Side-chain preferences of a minibinder against an HxlR family regulator

A tryptophan on one helix of the target, about a turn from a histidine, is the most distinctive residue of a largely helical site that mixes hydrophobic, polar and charged side chains. The target is an HxlR family transcriptional regulator from Pseudomonadota, and the binder is a helical minibinder of 72 residues. All structures and binding outcomes here are computed predictions, and none is measured experimentally.

Target sequence: MVPAKTENTNTKNAQGAFVHGRPYTKTPSGPLFTPCAPHSVLARLGDKWTILVISHLAVAPGHRLRFTVLKAGIEGITQRMLTLTLRNLERDGLLRRYQYPEVPARVEYELTDMGASMLPALEGFTLWIHENWRRIEGNRRDYDEAALEG

Starting binder sequence: MIDELDREFGSFARLIATFKRRGDDFMTEFHKLALVARLRRYLREKKGIELTNEELMEIVDELIRRAEERMQ

The two are predicted to dock like this:
């Protein structure tokens, strides 16, 4: 979800009709809305396939793996989803793609320095889960039991 | 060596076993890879040992199996 831009369209428009107070933009991304670049990156990085691709690359020698090895290693991922995930990560500069002139062509993916700089944050998250998971489970159980009594 | 690693990482392996028992494949795989990274670092720094990903994952699986046995 991304912030709406209604404040800007309410105050002014390129159109005189906007003084009627309900803005609507004609772009496909609409006022409702438009993903901001920083918000879009956060949503992408919260995706499980993105995390698993980064994690598999992280443990690999040189932070680099072949496409086929990545696909085989990520349980349940389809070729379409892996391709899309890798493309998005490449677009954001978190990994780079290497294609070797072999027959058939060999393609590898490697974390960039920026991509690798995320790894301490991912490790921190797994450690936070380790420290808190039993408490989270207990809280969920207490909540669910209270809801049943309600 | 496995006994030492079980002492050092057994509670983390138990967390993974918990996710596995719940059928949470994402959390299971994510934390298994995190443990692989932690084992590689520990073995390199404390023991001067470098293992392959396959060898490290075998250790991870054994630690999880031990944790599962303790949970039964």
């Amino acid at each position: 979800m991304v912030p709406a831009k209604t404040e800007n369209t309410n105050t002014k428009n390129a159109q005189g009709a906007f003084v009627h107070g309900r803005p609507y933009t004609k772009t496909p991304s609409g006022p409702l809305f438009t993903p901001c670049a920083p918000h879009s990156v956060l949503a992408r990085l919260g995706d499980k396939w993105t995390i698993l691709v980064i994690s598999h690359l992280a443990v690999a020698p040189g932070h680099r793996l072949r496409f086929t090895v990545l696909k085989a290693g990520i349980e349940g991922i389809t070729q379409r989803m892996l391709t899309l995930t890798l493309r998005n990560l490449e677009r954001d500069g978190l990994l780079r793609r290497y294609q070797y002139p072999e027959v058939p062509a060999r393609v590898e993916y490697e974390l960039t320095d920026m991509g690798a700089s995320m790894l301490p944050a991912l490790e921190g998250f797994t450690l936070w889960i380790h420290e808190n998971w039993r408490r989270i489970e207990g809280n969920r159980r207490d909540y669910d039991e209270a809801a049943l009594e309600g | 060596m496995i006994d030492e690693l079980d002492r050092e990482f057994g509670s983390f392996a138990r967390l993974i076993a918990t996710f596995k028992r719940r059928g949470d494949d994402f959390m299971t795989e994510f934390h298994k890879l995190a443990l692989v990274a932690r084992l590689r670092r520990y073995l390199r720094e404390k023991k001067g040992i470098e293992l392959t990903n396959e060898e490290l994952m075998e250790i991870v699986d054994e630690l999880i199996r031990r944790a599962e046995e303790r949970m039964q």

Every swap is made in the binder. Each mutant is compared with the template, the best design up to that point, beginning with the starting sequence.

Swapping glutamate 29 to glutamine is predicted to strengthen binding. On binder helix 2, Glu29 rests against target Leu52 and hydrogen-bonds to His56, but lies near the like-charged Glu75. Gln29 keeps the Leu52 contact, settles against Glu75 and hydrogen-bonds to its backbone. Removing the charge while staying polar probably permits this approach. Binder Phe12 also gains a backbone hydrogen bond to target His130. This mutant becomes the template.

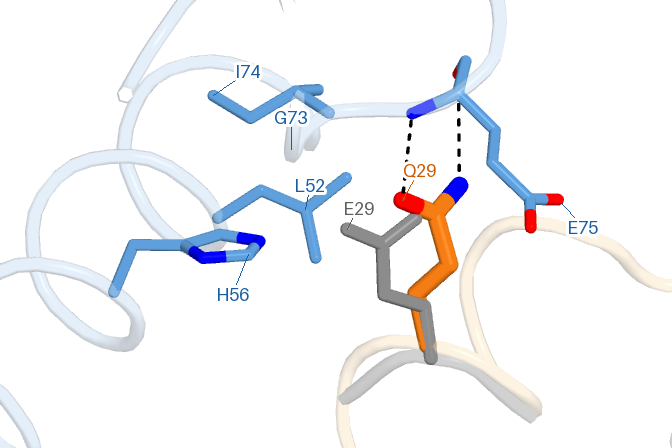
Glutamate 29 to glutamine, with the old side chain in gray, the new one in orange and target residues including Leu52, His56 and Glu75 in blue. In every panel, a dashed line is a polar contact in that particular model; the discussion ignores those that don't recur across predictions.

With phenylalanine 19 changed to leucine, the modelled interface deteriorates sharply. Phe19, on helix 1, lies against target Ile129 and Trp133, whereas Leu19 makes no lasting contact. Binder Thr18 picks up Trp133, but this apparently cannot replace the reach and broad face of the aromatic ring. The template keeps Phe19.

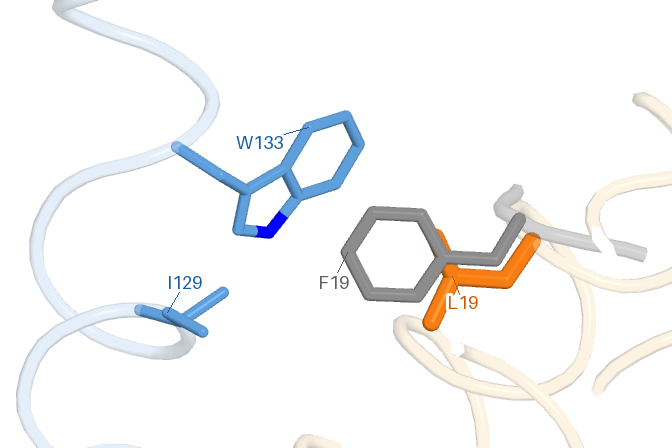
Phenylalanine 19 to leucine, beside target Ile129 and Trp133.

Combining arginine 22 to glutamate with arginine 41 to lysine leaves predicted binding about the same. On helix 1, position 22 trades a salt bridge with target Glu137 for a like-charge pairing, and on helix 2, position 41 loses its salt bridge with target Glu123. Both bridges seem to contribute little, as is common where water competes for charged groups. Neither swap is kept.

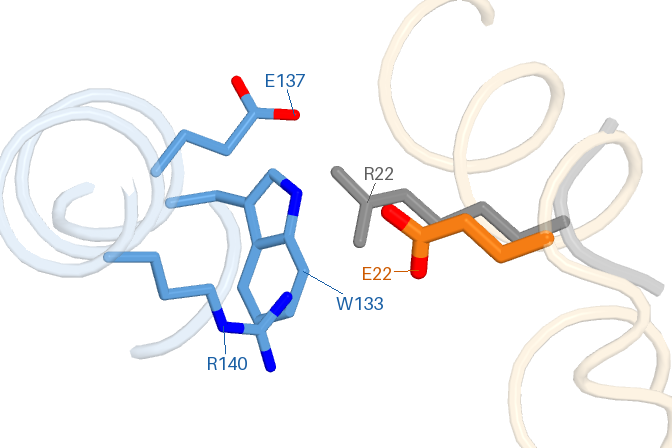
Arginine 22 to glutamate, near target Trp133, Glu137 and Arg140.

Glutamine 29 to arginine is computed to be strongly unfavorable. A positive charge might seem suited to target Glu75, which Gln29 touches along with Leu52, but the mutant cannot be placed reliably on the target. Arginine may be too long for this spot, although there are no trustworthy contacts to confirm it. Gln29 stays.

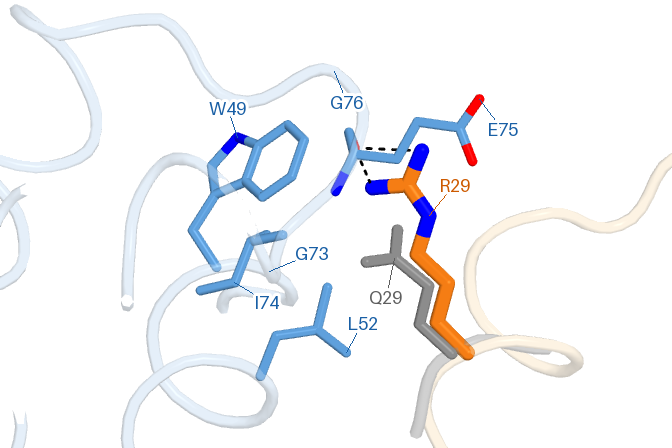
Glutamine 29 to arginine, among target Trp49, Leu52, Ile74 and Glu75.

A mutant pairing phenylalanine 12 to aspartate with glutamine 29 to methionine is predicted to weaken binding greatly. Phe12, on helix 1, sits against target Thr126 and His130, while Asp12 finds no stable partner. Met29 touches target Leu52, Ser55 and His56 but lacks the hydrogen bond to Glu75. The binder shifts, gaining contacts with target Ala58, Pro61 and Glu123, while its Ser11 loses a hydrogen bond to His130 and its Leu15 leaves Ile129 and Trp133. Either swap could be responsible, and both are dropped.

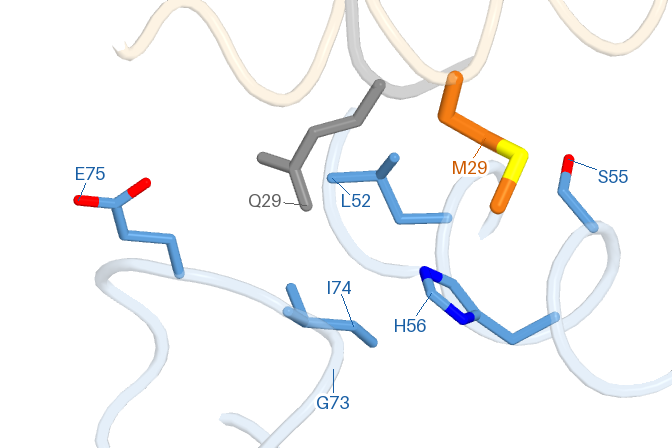
Glutamine 29 to methionine, with target Leu52, Ser55, His56 and Glu75.

Alanine 34 to glutamine is computed to be roughly neutral. The longer side chain on helix 2 still touches target Thr126 and also reaches Glu123, while binder Arg38 loses contact with target Leu127. There appears to be room here but no net benefit in filling it, and Ala34 remains.

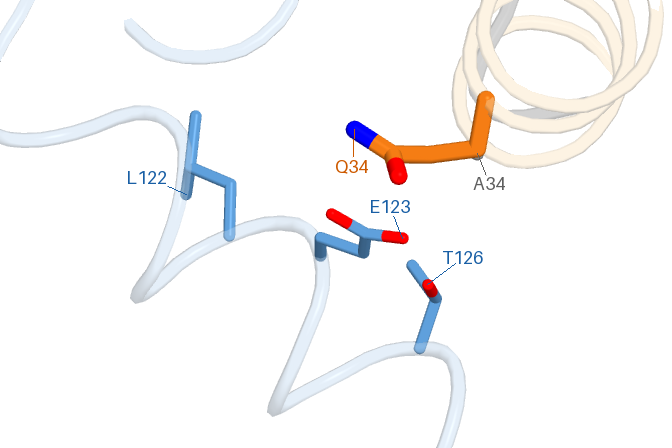
Alanine 34 to glutamine, next to target Leu122, Glu123 and Thr126.

When phenylalanine 30 is swapped to methionine, the modelled interface deteriorates severely. Phe30 reaches from helix 2 to target Ile51, Leu122 and Thr126, bridging segments far apart in sequence. The mutant has no dependable bound arrangement, so its contacts are unknown. A flexible methionine plausibly fills this mostly hydrophobic space less well than a rigid ring. Phe30 is retained.

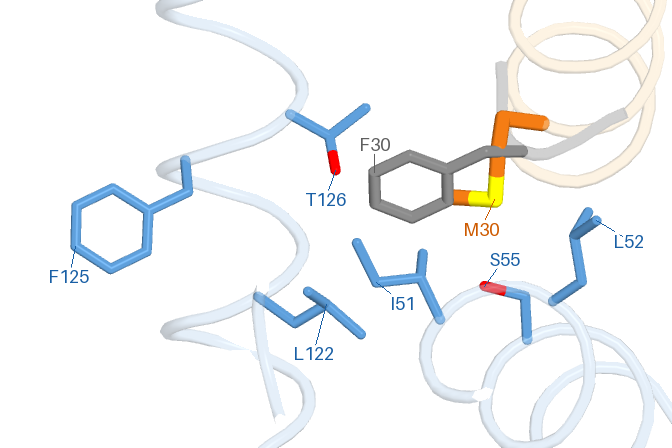
Phenylalanine 30 to methionine, amid target Ile51, Leu122, Phe125 and Thr126.

Changing arginine 22 to glutamine makes little difference to predicted binding. The salt bridge with target Glu137 disappears, as does the nearby like charge with Arg140, and Gln22 only grazes Trp133 and Glu137. This again suggests that the bridge is dispensable. The template is unchanged.

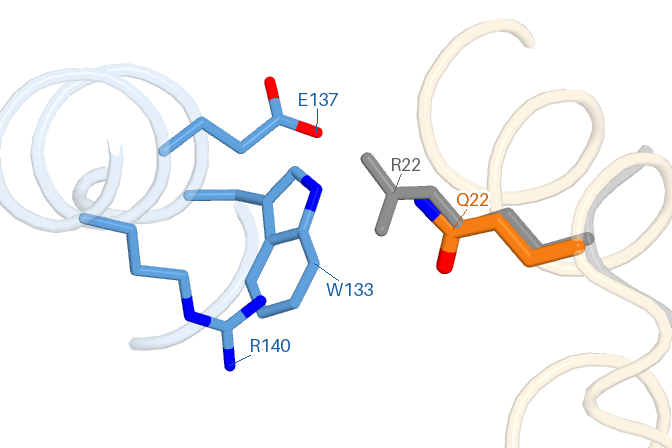
Arginine 22 to glutamine, alongside target Trp133, Glu137 and Arg140.

Together, aspartate 25 to serine and alanine 37 to leucine are computed to be favorable. Both lie on helix 2. Ser25 replaces a negative charge near target Glu75 with a hydrogen bond to it. Leu37 covers target Ala58 and Val59, where alanine only brushes Val59. Binder Leu33 also gains contact with Val59, and binder Arg40 hydrogen-bonds to that valine's backbone. Charge relief and fuller hydrophobic contact may each help, but this mutant cannot separate them. Both swaps enter the template.

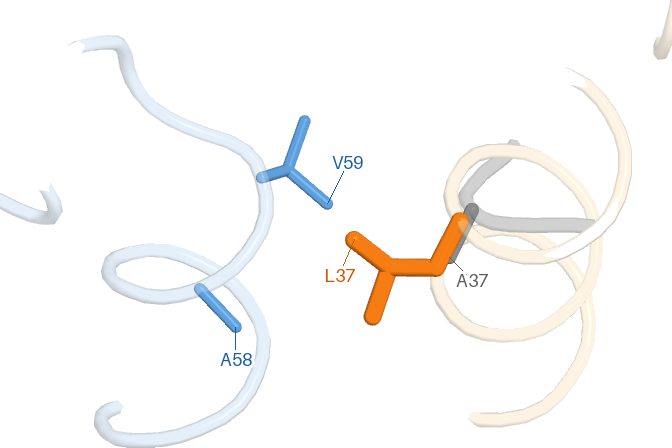
Alanine 37 to leucine, beside target Ala58 and Val59.

On this new template, arginine 22 to glutamine again leaves the modelled interface about as good as before. The salt bridge with target Glu137 gives way to glancing contact with Trp133 and Glu137, so the tolerance holds in both backgrounds. Arg22 stays.

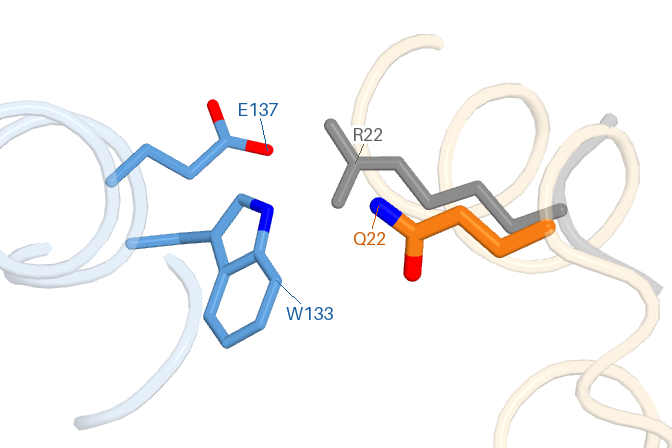
Arginine 22 to glutamine, near target Trp133 and Glu137.

Histidine 31 to leucine, together with leucine 37 to alanine, is predicted to have little net effect. On helix 2, Leu31 touches target Thr126 as histidine does, while Ala37 gives up Ala58 and scarcely reaches Val59. Binder Phe19, Phe30 and Leu33 each lose some contact, and Phe12 regains a backbone hydrogen bond to target His130 that the template lacks. Leu37 may matter little, or Leu31 may offset its loss. Neither swap is carried forward.

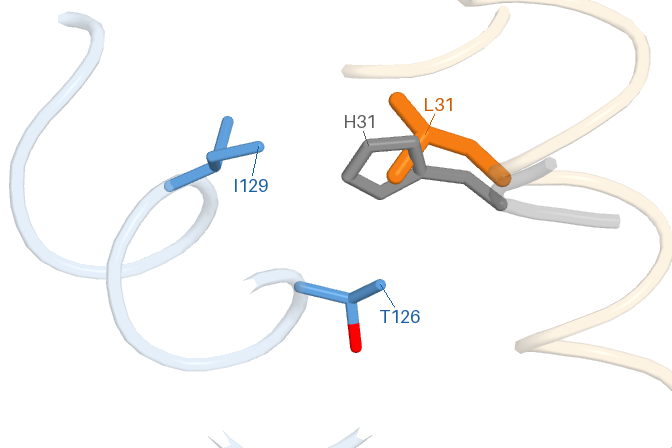
Histidine 31 to leucine, with target Thr126 and Ile129.

Phenylalanine 12 to arginine is predicted to weaken binding substantially. Arg12 still touches target His130 but not Thr126, and binder Phe19 loses contact with target Ile129. A charged group is probably hard to accommodate where a nonpolar ring otherwise lies. The template keeps Phe12.

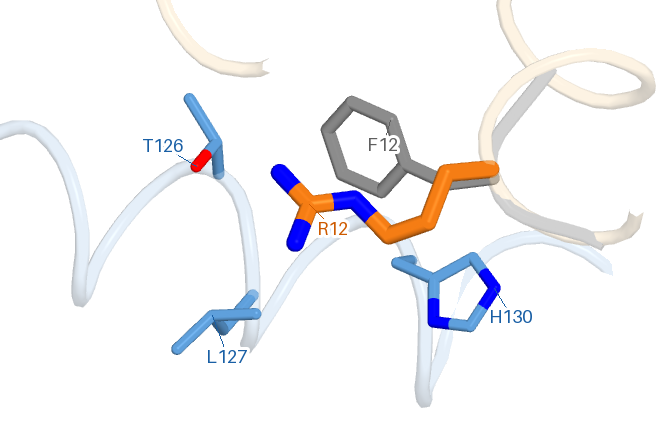
Phenylalanine 12 to arginine, next to target Thr126, Leu127 and His130.

With asparagine 53 swapped to threonine, the modelled interface improves. From helix 3, both residues touch target Val59 and hydrogen-bond to its backbone, so the contacts do not explain the gain. Thr53 joins the template.

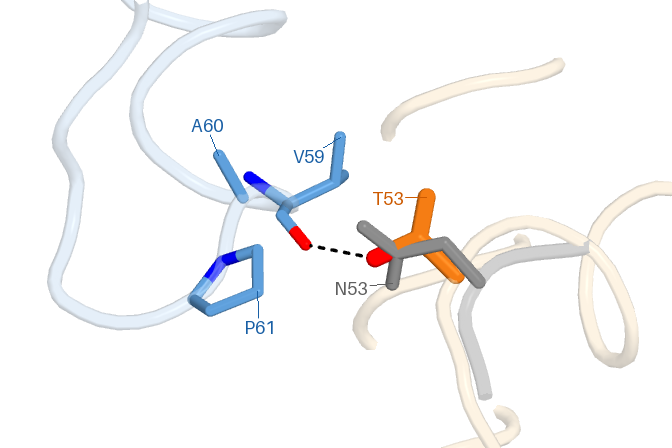
Asparagine 53 to threonine, by target Val59, Ala60 and Pro61.

Valine 36 to lysine is computed to be unfavorable. Val36, on helix 2, sits against target Val59, which Lys36 only skims. Binder Arg40 gains side-by-side contact with Val59, and binder Ser11 adds a backbone hydrogen bond to target His130, yet a compact nonpolar residue seems the better neighbor for this valine. Val36 remains.

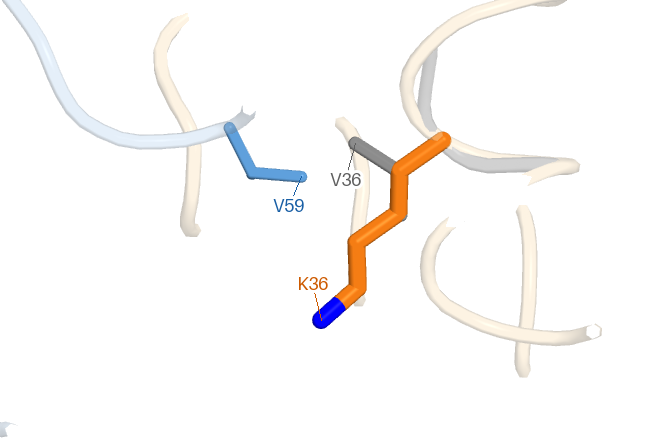
Valine 36 to lysine, beside target Val59.

Swapping phenylalanine 12 to methionine leaves predicted binding essentially level. Met12 keeps contact with target His130 but loses Thr126 and the backbone hydrogen bond, while binder Met27 and His31 gain contact with target Ile129. Since arginine also touches only His130 and fares much worse, nonpolar character probably matters more here than the ring itself. The swap is not adopted.

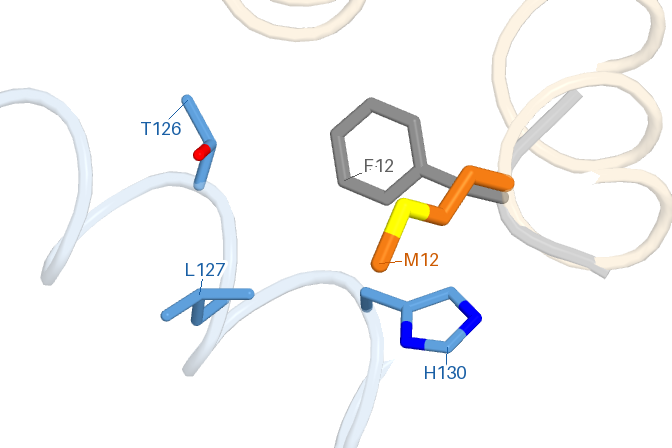
Phenylalanine 12 to methionine, with target Thr126, Leu127 and His130.

Arginine 22 to asparagine is computed to be about neutral. Asn22 loses the salt bridge with target Glu137 and forms no persistent contact in its place, further suggesting that this position carries little of the interface. The template keeps Arg22.

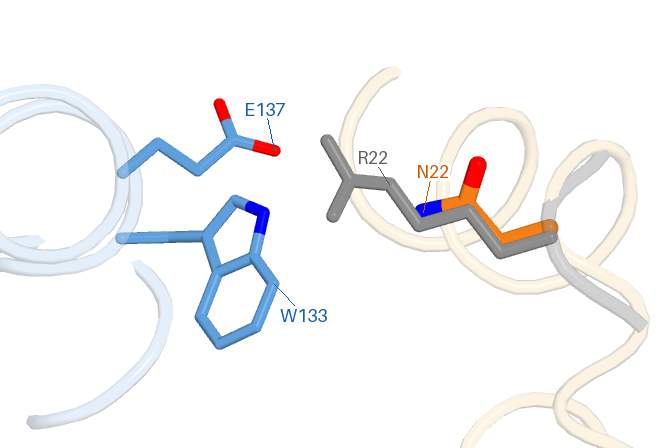
Arginine 22 to asparagine, near target Trp133 and Glu137.

The best design overall carries aspartate 25 to serine, glutamate 29 to glutamine, alanine 37 to leucine and asparagine 53 to threonine. It ranks far above the starting design in predicted binding, and its interface is modelled with confidence.

Final binder sequence: MIDELDREFGSFARLIATFKRRGDSFMTQFHKLALVLRLRRYLREKKGIELTTEELMEIVDELIRRAEERMQ

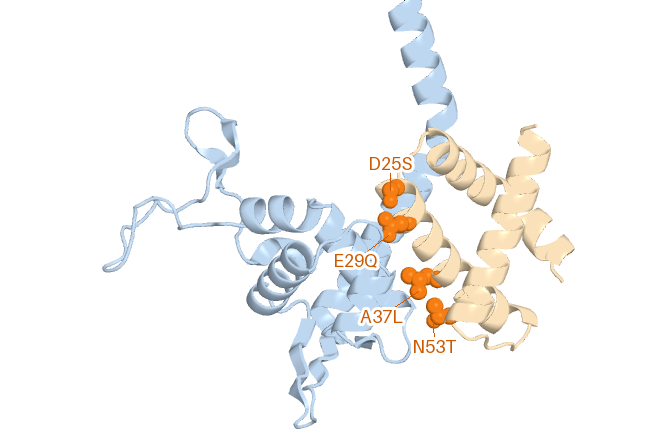
The whole final complex, with the target in pale blue, the binder in pale orange and the side chains that differ from the start as orange spheres.

Against this target, the predictions favor two aromatic anchors in the binder: Phe19 against target Ile129 and Trp133, and Phe30 against target Ile51, Leu122 and Thr126. Binder position 12 suits a large nonpolar residue, phenylalanine or methionine, beside target His130. Near target Glu75, they favor neutral hydrogen-bonding side chains, with glutamine at 29 and possibly serine at 25. Around target Val59, they favor valine at 36, threonine at 53 and possibly leucine at 37, although the gain from Ser25 and Leu37 is seen only as a pair. Binder position 22 tolerates varied polar residues, position 34 accepts glutamine, and the salt bridges from positions 22 and 41 appear optional. The predictions argue against leucine at 19, methionine at 30, arginine at 12, lysine at 36 and a charge of either sign at 29.